User: The target is an NlpC/P60 domain-containing protein.

Target sequence: MDHYYVVPARMRHDGDRNPPPGALLYWRIPGQRAGHVSIYLGDGLIASNDILAKGRIDIVPADLIEKKWGARYVGWTVPYFPHAVR

Starting nanobody, numbered sequentially along the chain: QVQLVESGGGVVQPGRSLRLSCAASGSTSSISVMGWYRQAPGKQRELVASIFLRNGTINYADSVKGRFTISRDNSKNTMYLQMNSLKPEDTAVYYCYADAEDIDSDGYSEFYDYWGQGTQVTVSS

Predicted complex (target, then binder):
């Protein structure tokens, strides 16, 4: 299950590799329905769960997701929280 | 269902060019991304180039930037990879791929991967 495409299209930055710090980055893993999401920290770094050890969050280079899992980058959004501002 | 048919592979000398084609047919309106992977013997499959259909954004692997150009002809549902200045390191099976999406009843995306059968590119003296 991949949450990227449920975000409104105007908020999606398909394929753009220049996200601001704090953005959510999205990947699709070939052969799986589930994707992966991480928080971009700036300077090419992400905070990602399960990348170095299951159940742990680690700071790693953003391209490690692609190298280690063969993931395809999808795009980025700012954090999207429907009804969060109501 | 989407079917992908590649063509254009072959054997060429270093420094020459090839153009790969990928024709998509079937339920193509749901395709969100098209692109090319390659796999050399004994290596992992790597992404070469991709084009995001909604906004036209293109990504290239660093090893091919400036030499390869991905493009698309919407009227024919055909994607191309122009490969210039070929090197022996470019020798691989090249696969066309397409990602398609559908929104399920819960409002979440479901992804479908489609792959061609692959076309061999060999760069050798």
């Amino acid at each position: 299950m991949d949450h990227y495409y449920v975000v409104p299209a105007r908020m999606r930055h398909d394929g753009d590799r220049n996200p601001p710090p704090g953005a959510l980055l999205y990947w699709r893993i070939p052969g799986q329905r589930a994707g992966h999401v991480s928080i971009y920290l700036g300077d090419g770094l992400i905070a990602s769960n399960d990348i170095l050890a299951k159940g742990r969050i680690d700071i790693v280079p953003a391209d490690l997701i692609e190298k280690k899992w063969g993931a395809r980058y999808v795009g980025w959004t700012v954090p999207y929280f429907p009804h969060a501002v109501r | 269902q989407v079917q992908l048919v590649e063509s254009g592979g072959g054997v060429v000398q270093p420094g020459r060019s090839l153009r790969l084609s990928c024709a998509a047919s079937g339920s193509t309106s749901s395709i969100s991304v098209m692109g090319w992977y390659r796999q050399a013997p004994g290596k992992q499959r790597e992404l070469v180039a991709s084009i995001f259909l909604r906004n036209g954004t293109i990504n290239y692997a660093d090893s091919v930037k400036g030499r390869f150009t991905i493009s698309r002809d919407n009227s024919k549902n055909t994607m191309y990879l122009q490969m210039n200045s070929l090197k022996p390191e470019d020798t691989a099976v090249y696969y066309c791929y397409a990602d398609a999406e559908d929104i399920d009843s819960d409002g979440y995306s479901e992804f479908y991967d489609y792959w061609g059968q692959g076309t061999q590119v060999t760069v050798s003296s």

Reply: Every structure and outcome here is a prediction, with no measured affinity behind it.

User: What does V33W/R54Q do in the first round?

Reply: It is predicted to weaken binding greatly, and the variant has no reliable placement on the target. In the starting design, CDR2's Arg54 forms a salt bridge with target Asp14 and hydrogen bonds to the backbone of target Ala9 and Arg12, while CDR1's Val33 only grazes target Tyr5. Glutamine gives up the charge and tryptophan adds considerable bulk, so either could be responsible.

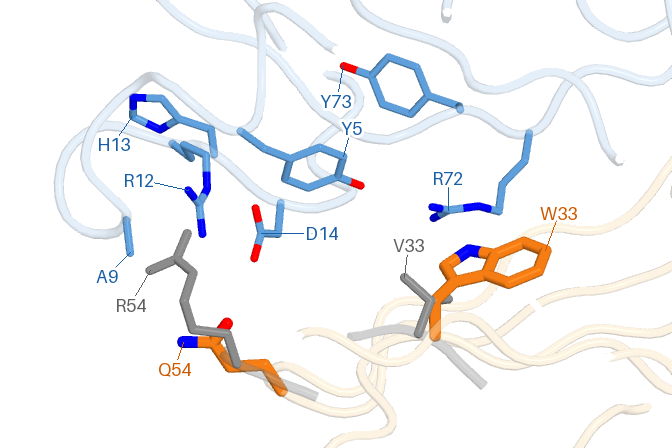
R54Q and V33W near target Tyr5, Ala9, Arg12 and Asp14, with old side chains gray, new ones orange and target residues blue. Throughout, dashed lines are the polar contacts of just the one model drawn; a bond that most other predictions lack is treated as absent in the text.

User: What about F52N?

Reply: F52N underperforms badly in silico, leaving the binding mode uncertain. Phe52, in CDR2, lies against the target's Asp14, Gly15 and Val74. Asparagine is smaller and polar, and probably cannot replace the broad surface that the ring lays across this loop and strand.

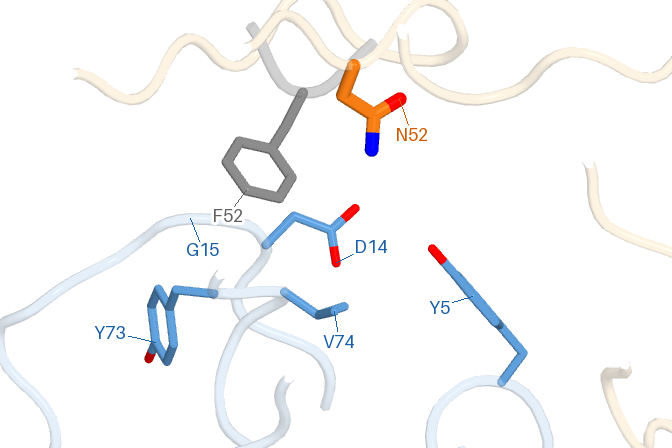
F52N beside target Asp14, Gly15 and Val74.

User: How does T57S/D99E/D102Y/S105E fare?

Reply: It is inferior by the score, and no dependable complex emerges. In the parent, CDR2's Thr57 hydrogen bonds to the backbone of target Asp14 and touches Gly15, and CDR3's Asp99 pairs with target Arg72. Binder Asp102 and Ser105 make no lasting contact. Losing threonine's methyl group or lengthening the acid could disturb the fit, but the mutations cannot be judged separately.

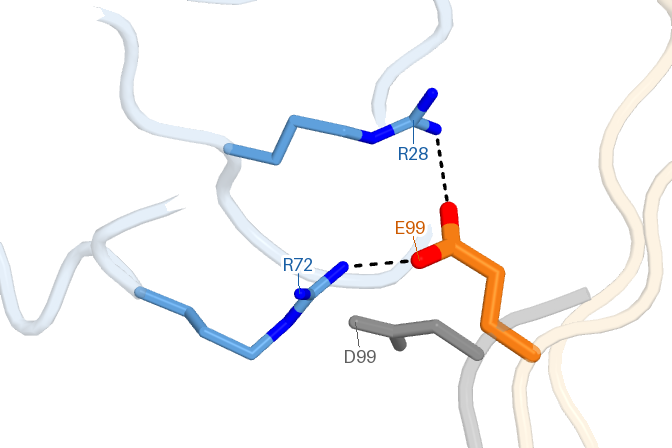
D99E with target Arg28 and Arg72.

User: And R54Y alone?

Reply: This mutation is predicted to be harmful. Tyrosine rests against target Tyr5, but gives up arginine's salt bridge to Asp14 and its backbone hydrogen bonds. Those interactions appear to be worth more than the new aromatic contact, even though arginine sits near the like charge of target Arg12.

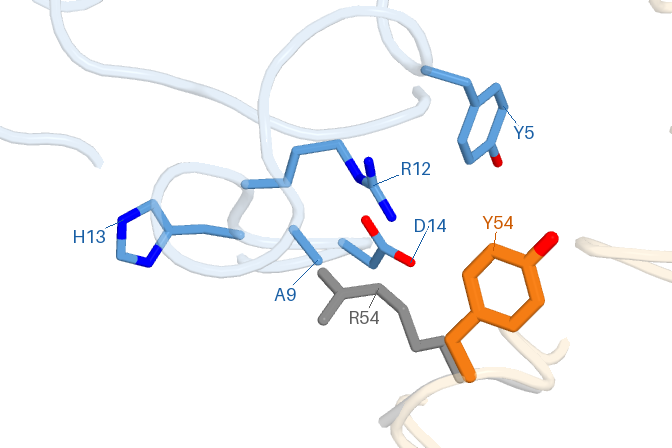
R54Y among target Tyr5, Ala9, Arg12 and Asp14.

User: What happens with Y97F?

Reply: Y97F outperforms the parent in silico and is carried forward. Either ring, at the base of CDR3, lies against target Arg72. Nearby, framework Tyr37 and Trp115 gain contact with target Pro30, and Tyr37 hydrogen bonds to the backbone of target Gly70. Removing the hydroxyl may let this face settle more closely, at the cost of a few interactions, including binder Thr57's hydrogen bond and binder Asp113's salt bridge to target Arg28.

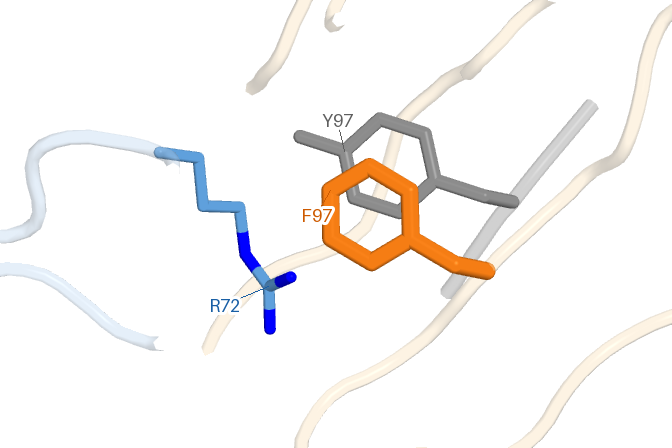
Y97F next to target Arg72.

User: On that new parent, what does D99Y/D113R do?

Reply: Predicted binding weakens sharply, and the nanobody finds no convincing position. In the parent's CDR3, Asp99 forms salt bridges with target Arg28 and Arg72, and Asp113 hydrogen bonds to the backbone of target Gly31. Removing both acids and adding a positive charge probably suits this basic patch poorly, though each mutation's share is unknown.

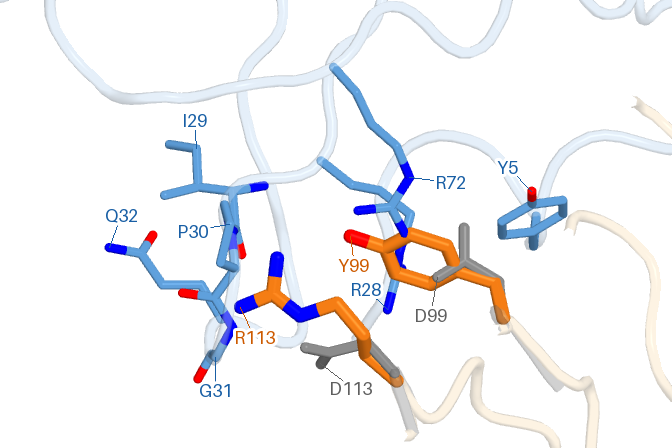
D99Y and D113R near target Arg28, Gly31 and Arg72, with the variant laid onto the parent's pose.

User: How about T57N/Y108T/E110D/F111V?

Reply: The combination is superior by the score and becomes the parent. Binder Asn57 restores the hydrogen bond to target Asp14's backbone while still touching Gly15. In CDR3, Thr108 meets target Met1, which the tyrosine did not steadily reach, and Asp110 trades glutamate's salt bridge with target Arg33 for a hydrogen bond to Met1's backbone. Val111 keeps phenylalanine's Tyr5 contact and backbone hydrogen bond to Arg28, and adds close contact with target Asp2 and Arg28. Smaller side chains may fit the target's N-terminus better, but no single mutation can take the credit.

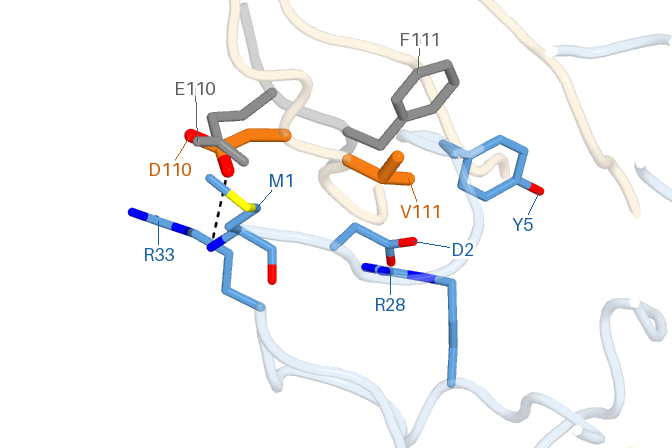
F111V and E110D with target Met1, Asp2, Tyr5, Arg28 and Arg33.

User: What comes of N57T/D102Y/S105E/V111F?

Reply: It underperforms the parent in silico. Binder Thr57 makes the same contacts as asparagine here, and positions 102 and 105 stay disengaged. Phe111 gains target His3 but loses Asp2 and the backbone hydrogen bond to Arg28, while binder Thr108 leaves target Met1 and binder Arg54 leaves target Ala9. The larger ring may shift CDR3, although this round does not isolate it.

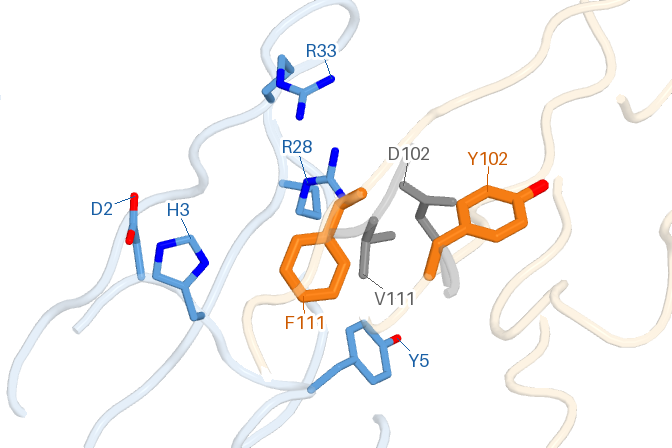
V111F and D102Y with target Asp2, His3, Tyr5, Arg28 and Arg33.

User: What does F52N/Y112T give?

Reply: The pair is predicted to be very harmful. Binder Asn52 only brushes target Asp14, leaving Gly15 and Val74, and CDR3's Thr112 loses tyrosine's contact with target Arg33. Binder Ser32 also lets go of target Tyr5. Since F52N alone was very damaging in the starting design, the missing ring at 52 is the likelier cause.

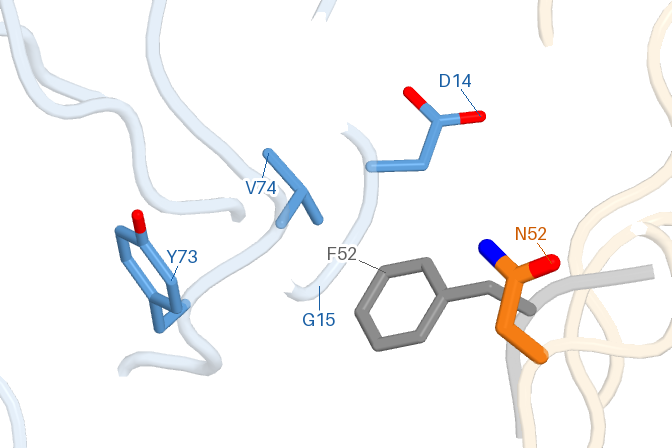
F52N facing target Asp14, Gly15, Tyr73 and Val74.

User: And F52Y/S109M?

Reply: This pair is predicted to be harmless, with no clear gain, so the parent stays. Binder Tyr52 preserves phenylalanine's contacts and also reaches target Tyr73, hydrogen bonding to its backbone. In CDR3, Met109 loses serine's backbone-to-backbone hydrogen bond with target Asp2 and only skims the N-terminal residues. The effects may cancel, or both may be small.

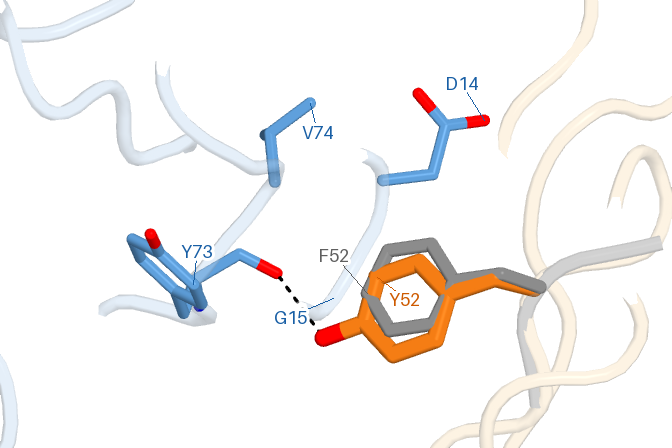
F52Y with target Asp14, Gly15, Tyr73 and Val74.

User: How does V33A/D102Y compare?

Reply: It is predicted to strengthen binding, and both mutations are kept. Their own contacts do not explain why: binder Ala33 loses valine's faint touch on target Tyr5, and position 102 is disengaged before and after. Elsewhere, binder Asp113 regains its salt bridge with target Arg28, binder Val111 switches its backbone hydrogen bond from Arg28 to Arg33, and binder Ser32 releases Tyr5. An indirect adjustment of the loops is plausible.

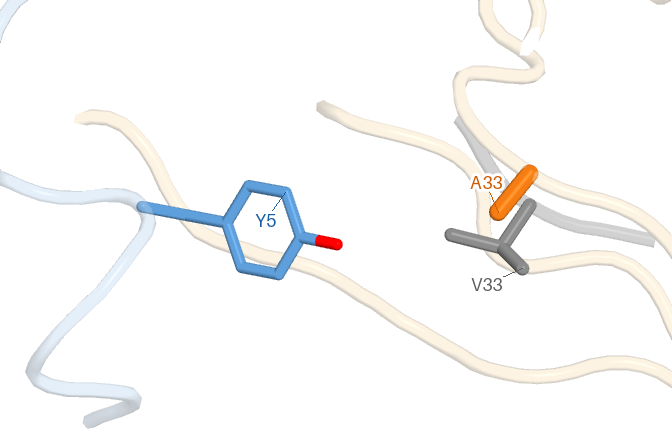
V33A near target Tyr5.

User: From there, what about F52N/Y112L?

Reply: It is far inferior by the score. Binder Asn52 hydrogen bonds to target Asp14 but loses the ring's broad contact, and neighboring Asn57 slips off target Gly15. Binder Leu112 only grazes target Arg28 and Arg33. New hydrogen bonds from binder Tyr102 and Asp110 do not compensate. As in the earlier F52N rounds, a small polar residue seems a poor substitute for the ring.

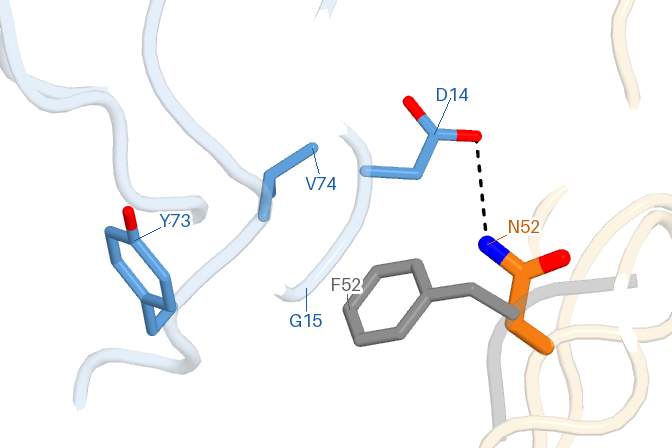
F52N alongside target Asp14, Gly15 and Val74.

User: What is the effect of D110G?

Reply: The score is essentially unchanged, and the parent is retained. In this parent, Asp110 forms a salt bridge with target Arg33. Glycine loses it and just brushes target Tyr5, while binder Ser109 gains contact with target Val6. The salt bridge appears dispensable, perhaps because the loop can find other contacts.

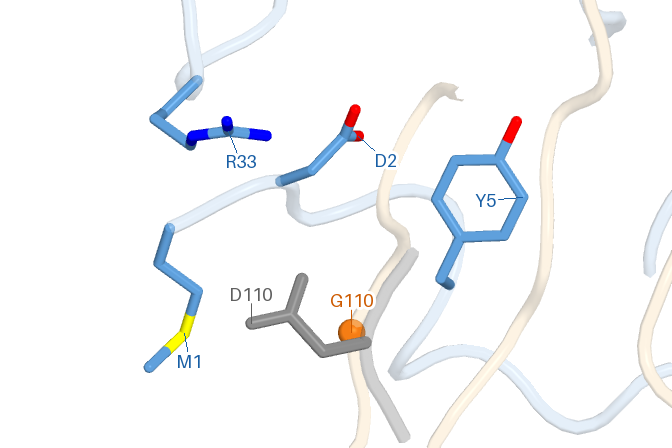
D110G near target Met1, Asp2, Tyr5 and Arg33.

User: And G107Y?

Reply: G107Y is predicted to weaken binding. Glycine in CDR3 had no lasting contact, whereas tyrosine reaches target His83, and binder Ser32 and Arg54 gain hydrogen bonds. However, binder Val111 loses its backbone hydrogen bond to target Arg33, and binder Asp113 its salt bridge to target Arg28. Glycine may allow a loop shape that supports those interactions.

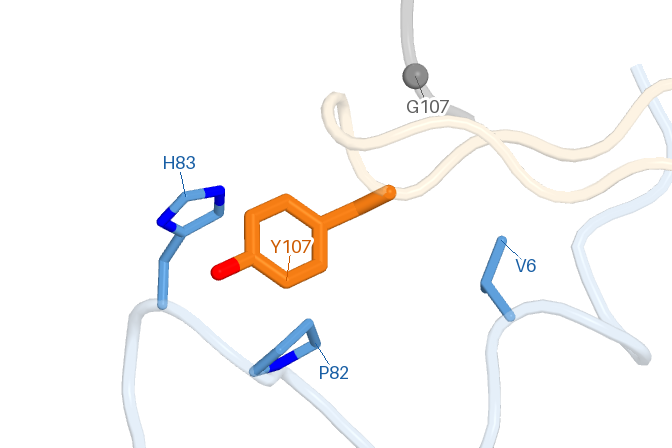
G107Y with target Val6, Pro82 and His83, with the parent laid onto the variant's pose.

User: What does D99N/S109T/D110Y/Y112P do?

Reply: In silico, this set of CDR3 mutations underperforms. Asn99 replaces the salt bridges to target Arg28 and Arg72 with a hydrogen bond to Arg72. Tyr110 and Pro112 lose their predecessors' firm contacts with target Arg33, and Thr109 loses serine's light touch on target Tyr5 and Val6. Since the acid at 110 could be removed without penalty, neutralizing 99 is a stronger suspect, though proline could also distort the loop.

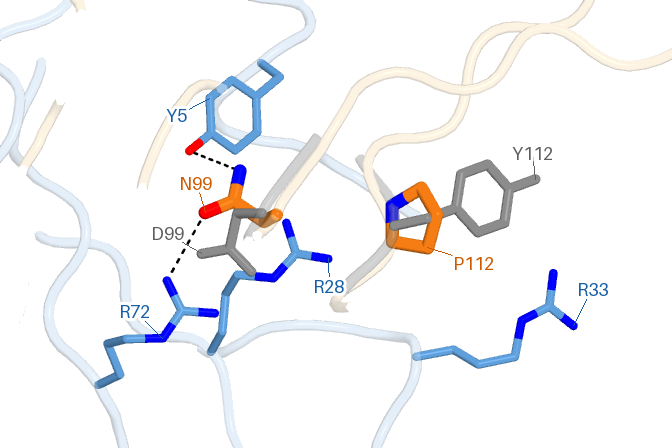
D99N and Y112P with target Arg28, Arg33 and Arg72.

User: How does S32R/F52I turn out?

Reply: The parent is superior by the score. CDR1's Arg32 makes fuller contact with target Tyr5 than serine did, but binder Ile52 holds only target Asp14, losing Gly15 and Val74. Binder Asn59 also loses its hydrogen bond to Gly15's backbone. Hydrophobicity alone may be insufficient at 52, although the added arginine could contribute to the decline.

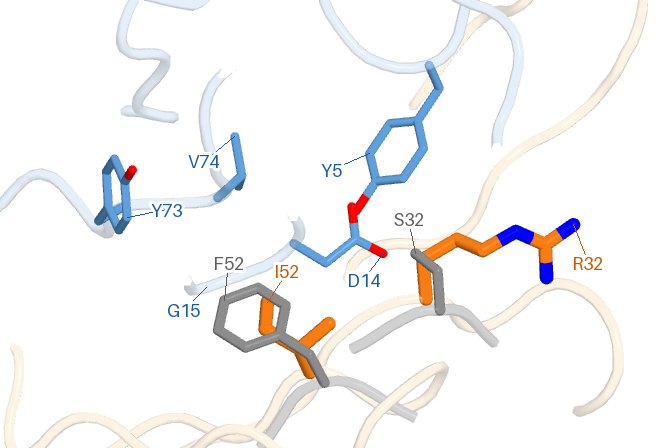
F52I and S32R with target Tyr5, Asp14, Gly15 and Val74.

User: What about Y112R?

Reply: It is predicted to be harmless but no improvement, so tyrosine stays. Arginine loses the ring's contact with target Arg33, and binder Val111 loses its backbone hydrogen bond there. Neither seems essential, which supports blaming position 52 for the declines with F52N/Y112T and F52N/Y112L.

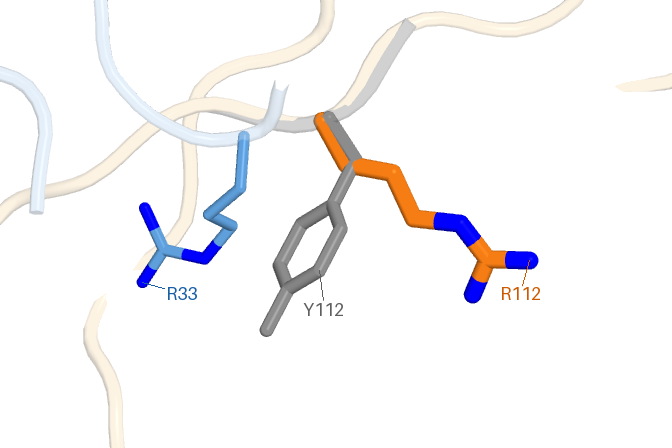
Y112R beside target Arg33.

User: And F97G?

Reply: Binding is predicted to weaken. Glycine removes the ring that lay against target Arg72. Framework Tyr37 gains a hydrogen bond to that arginine but loses its Pro30 contact and its hydrogen bonds to the backbone of Gly70 and Arg72. The ring probably both covers the arginine and supports the neighboring framework contacts.

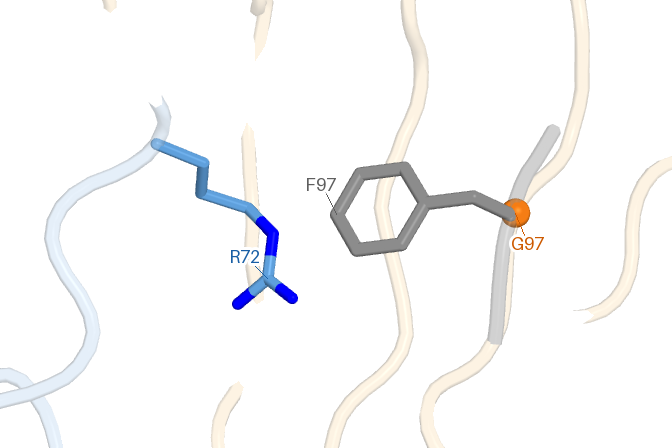
F97G next to target Arg72.

User: Which design is best overall?

Reply: The best carries V33A/T57N/Y97F/D102Y/Y108T/E110D/F111V. It is far superior to the start by the score, and its interface is modelled with confidence.

Final sequence: QVQLVESGGGVVQPGRSLRLSCAASGSTSSISAMGWYRQAPGKQRELVASIFLRNGNINYADSVKGRFTISRDNSKNTMYLQMNSLKPEDTAVYYCFADAEYIDSDGTSDVYDYWGQGTQVTVSS

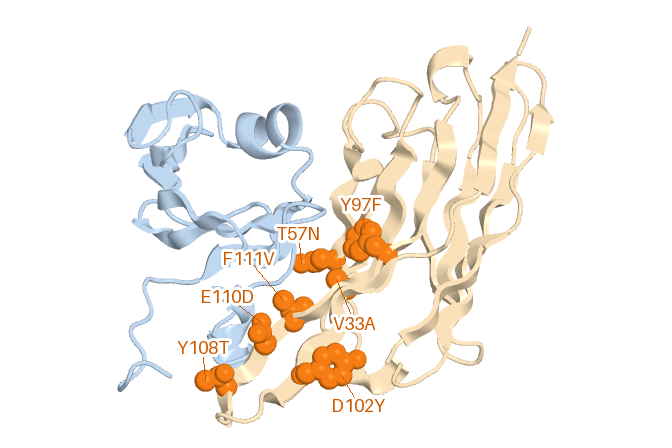
The whole final complex, with the target pale blue, the binder pale orange and the side chains that differ from the start as orange spheres.

User: What does this target want from a binder?

Reply: The predictions favor a CDR2 that covers the target's Asp14 and Gly15 loop. That means an aromatic ring at binder position 52, phenylalanine or possibly tyrosine, reaching to target Val74, and arginine at 54 to pair with Asp14. Binder Asn55, Asn57 and Asn59 add hydrogen bonds to the loop's backbone.

At target Arg28 and Arg72, the predictions favor acidic partners, binder Asp99 and Asp113, although these were only changed alongside other mutations. Phenylalanine at 97 is preferred to tyrosine or glycine against Arg72, with framework Tyr37 and Trp115 meeting target Pro30. Alanine at 33 and valine at 111 belong to favored combinations, while 110 and 112 each tolerate losing their contact with target Arg33.

The changes to avoid are asparagine at 52, tyrosine at 54 or 107, glycine at 97, and probably any loss of negative charge facing Arg28 and Arg72.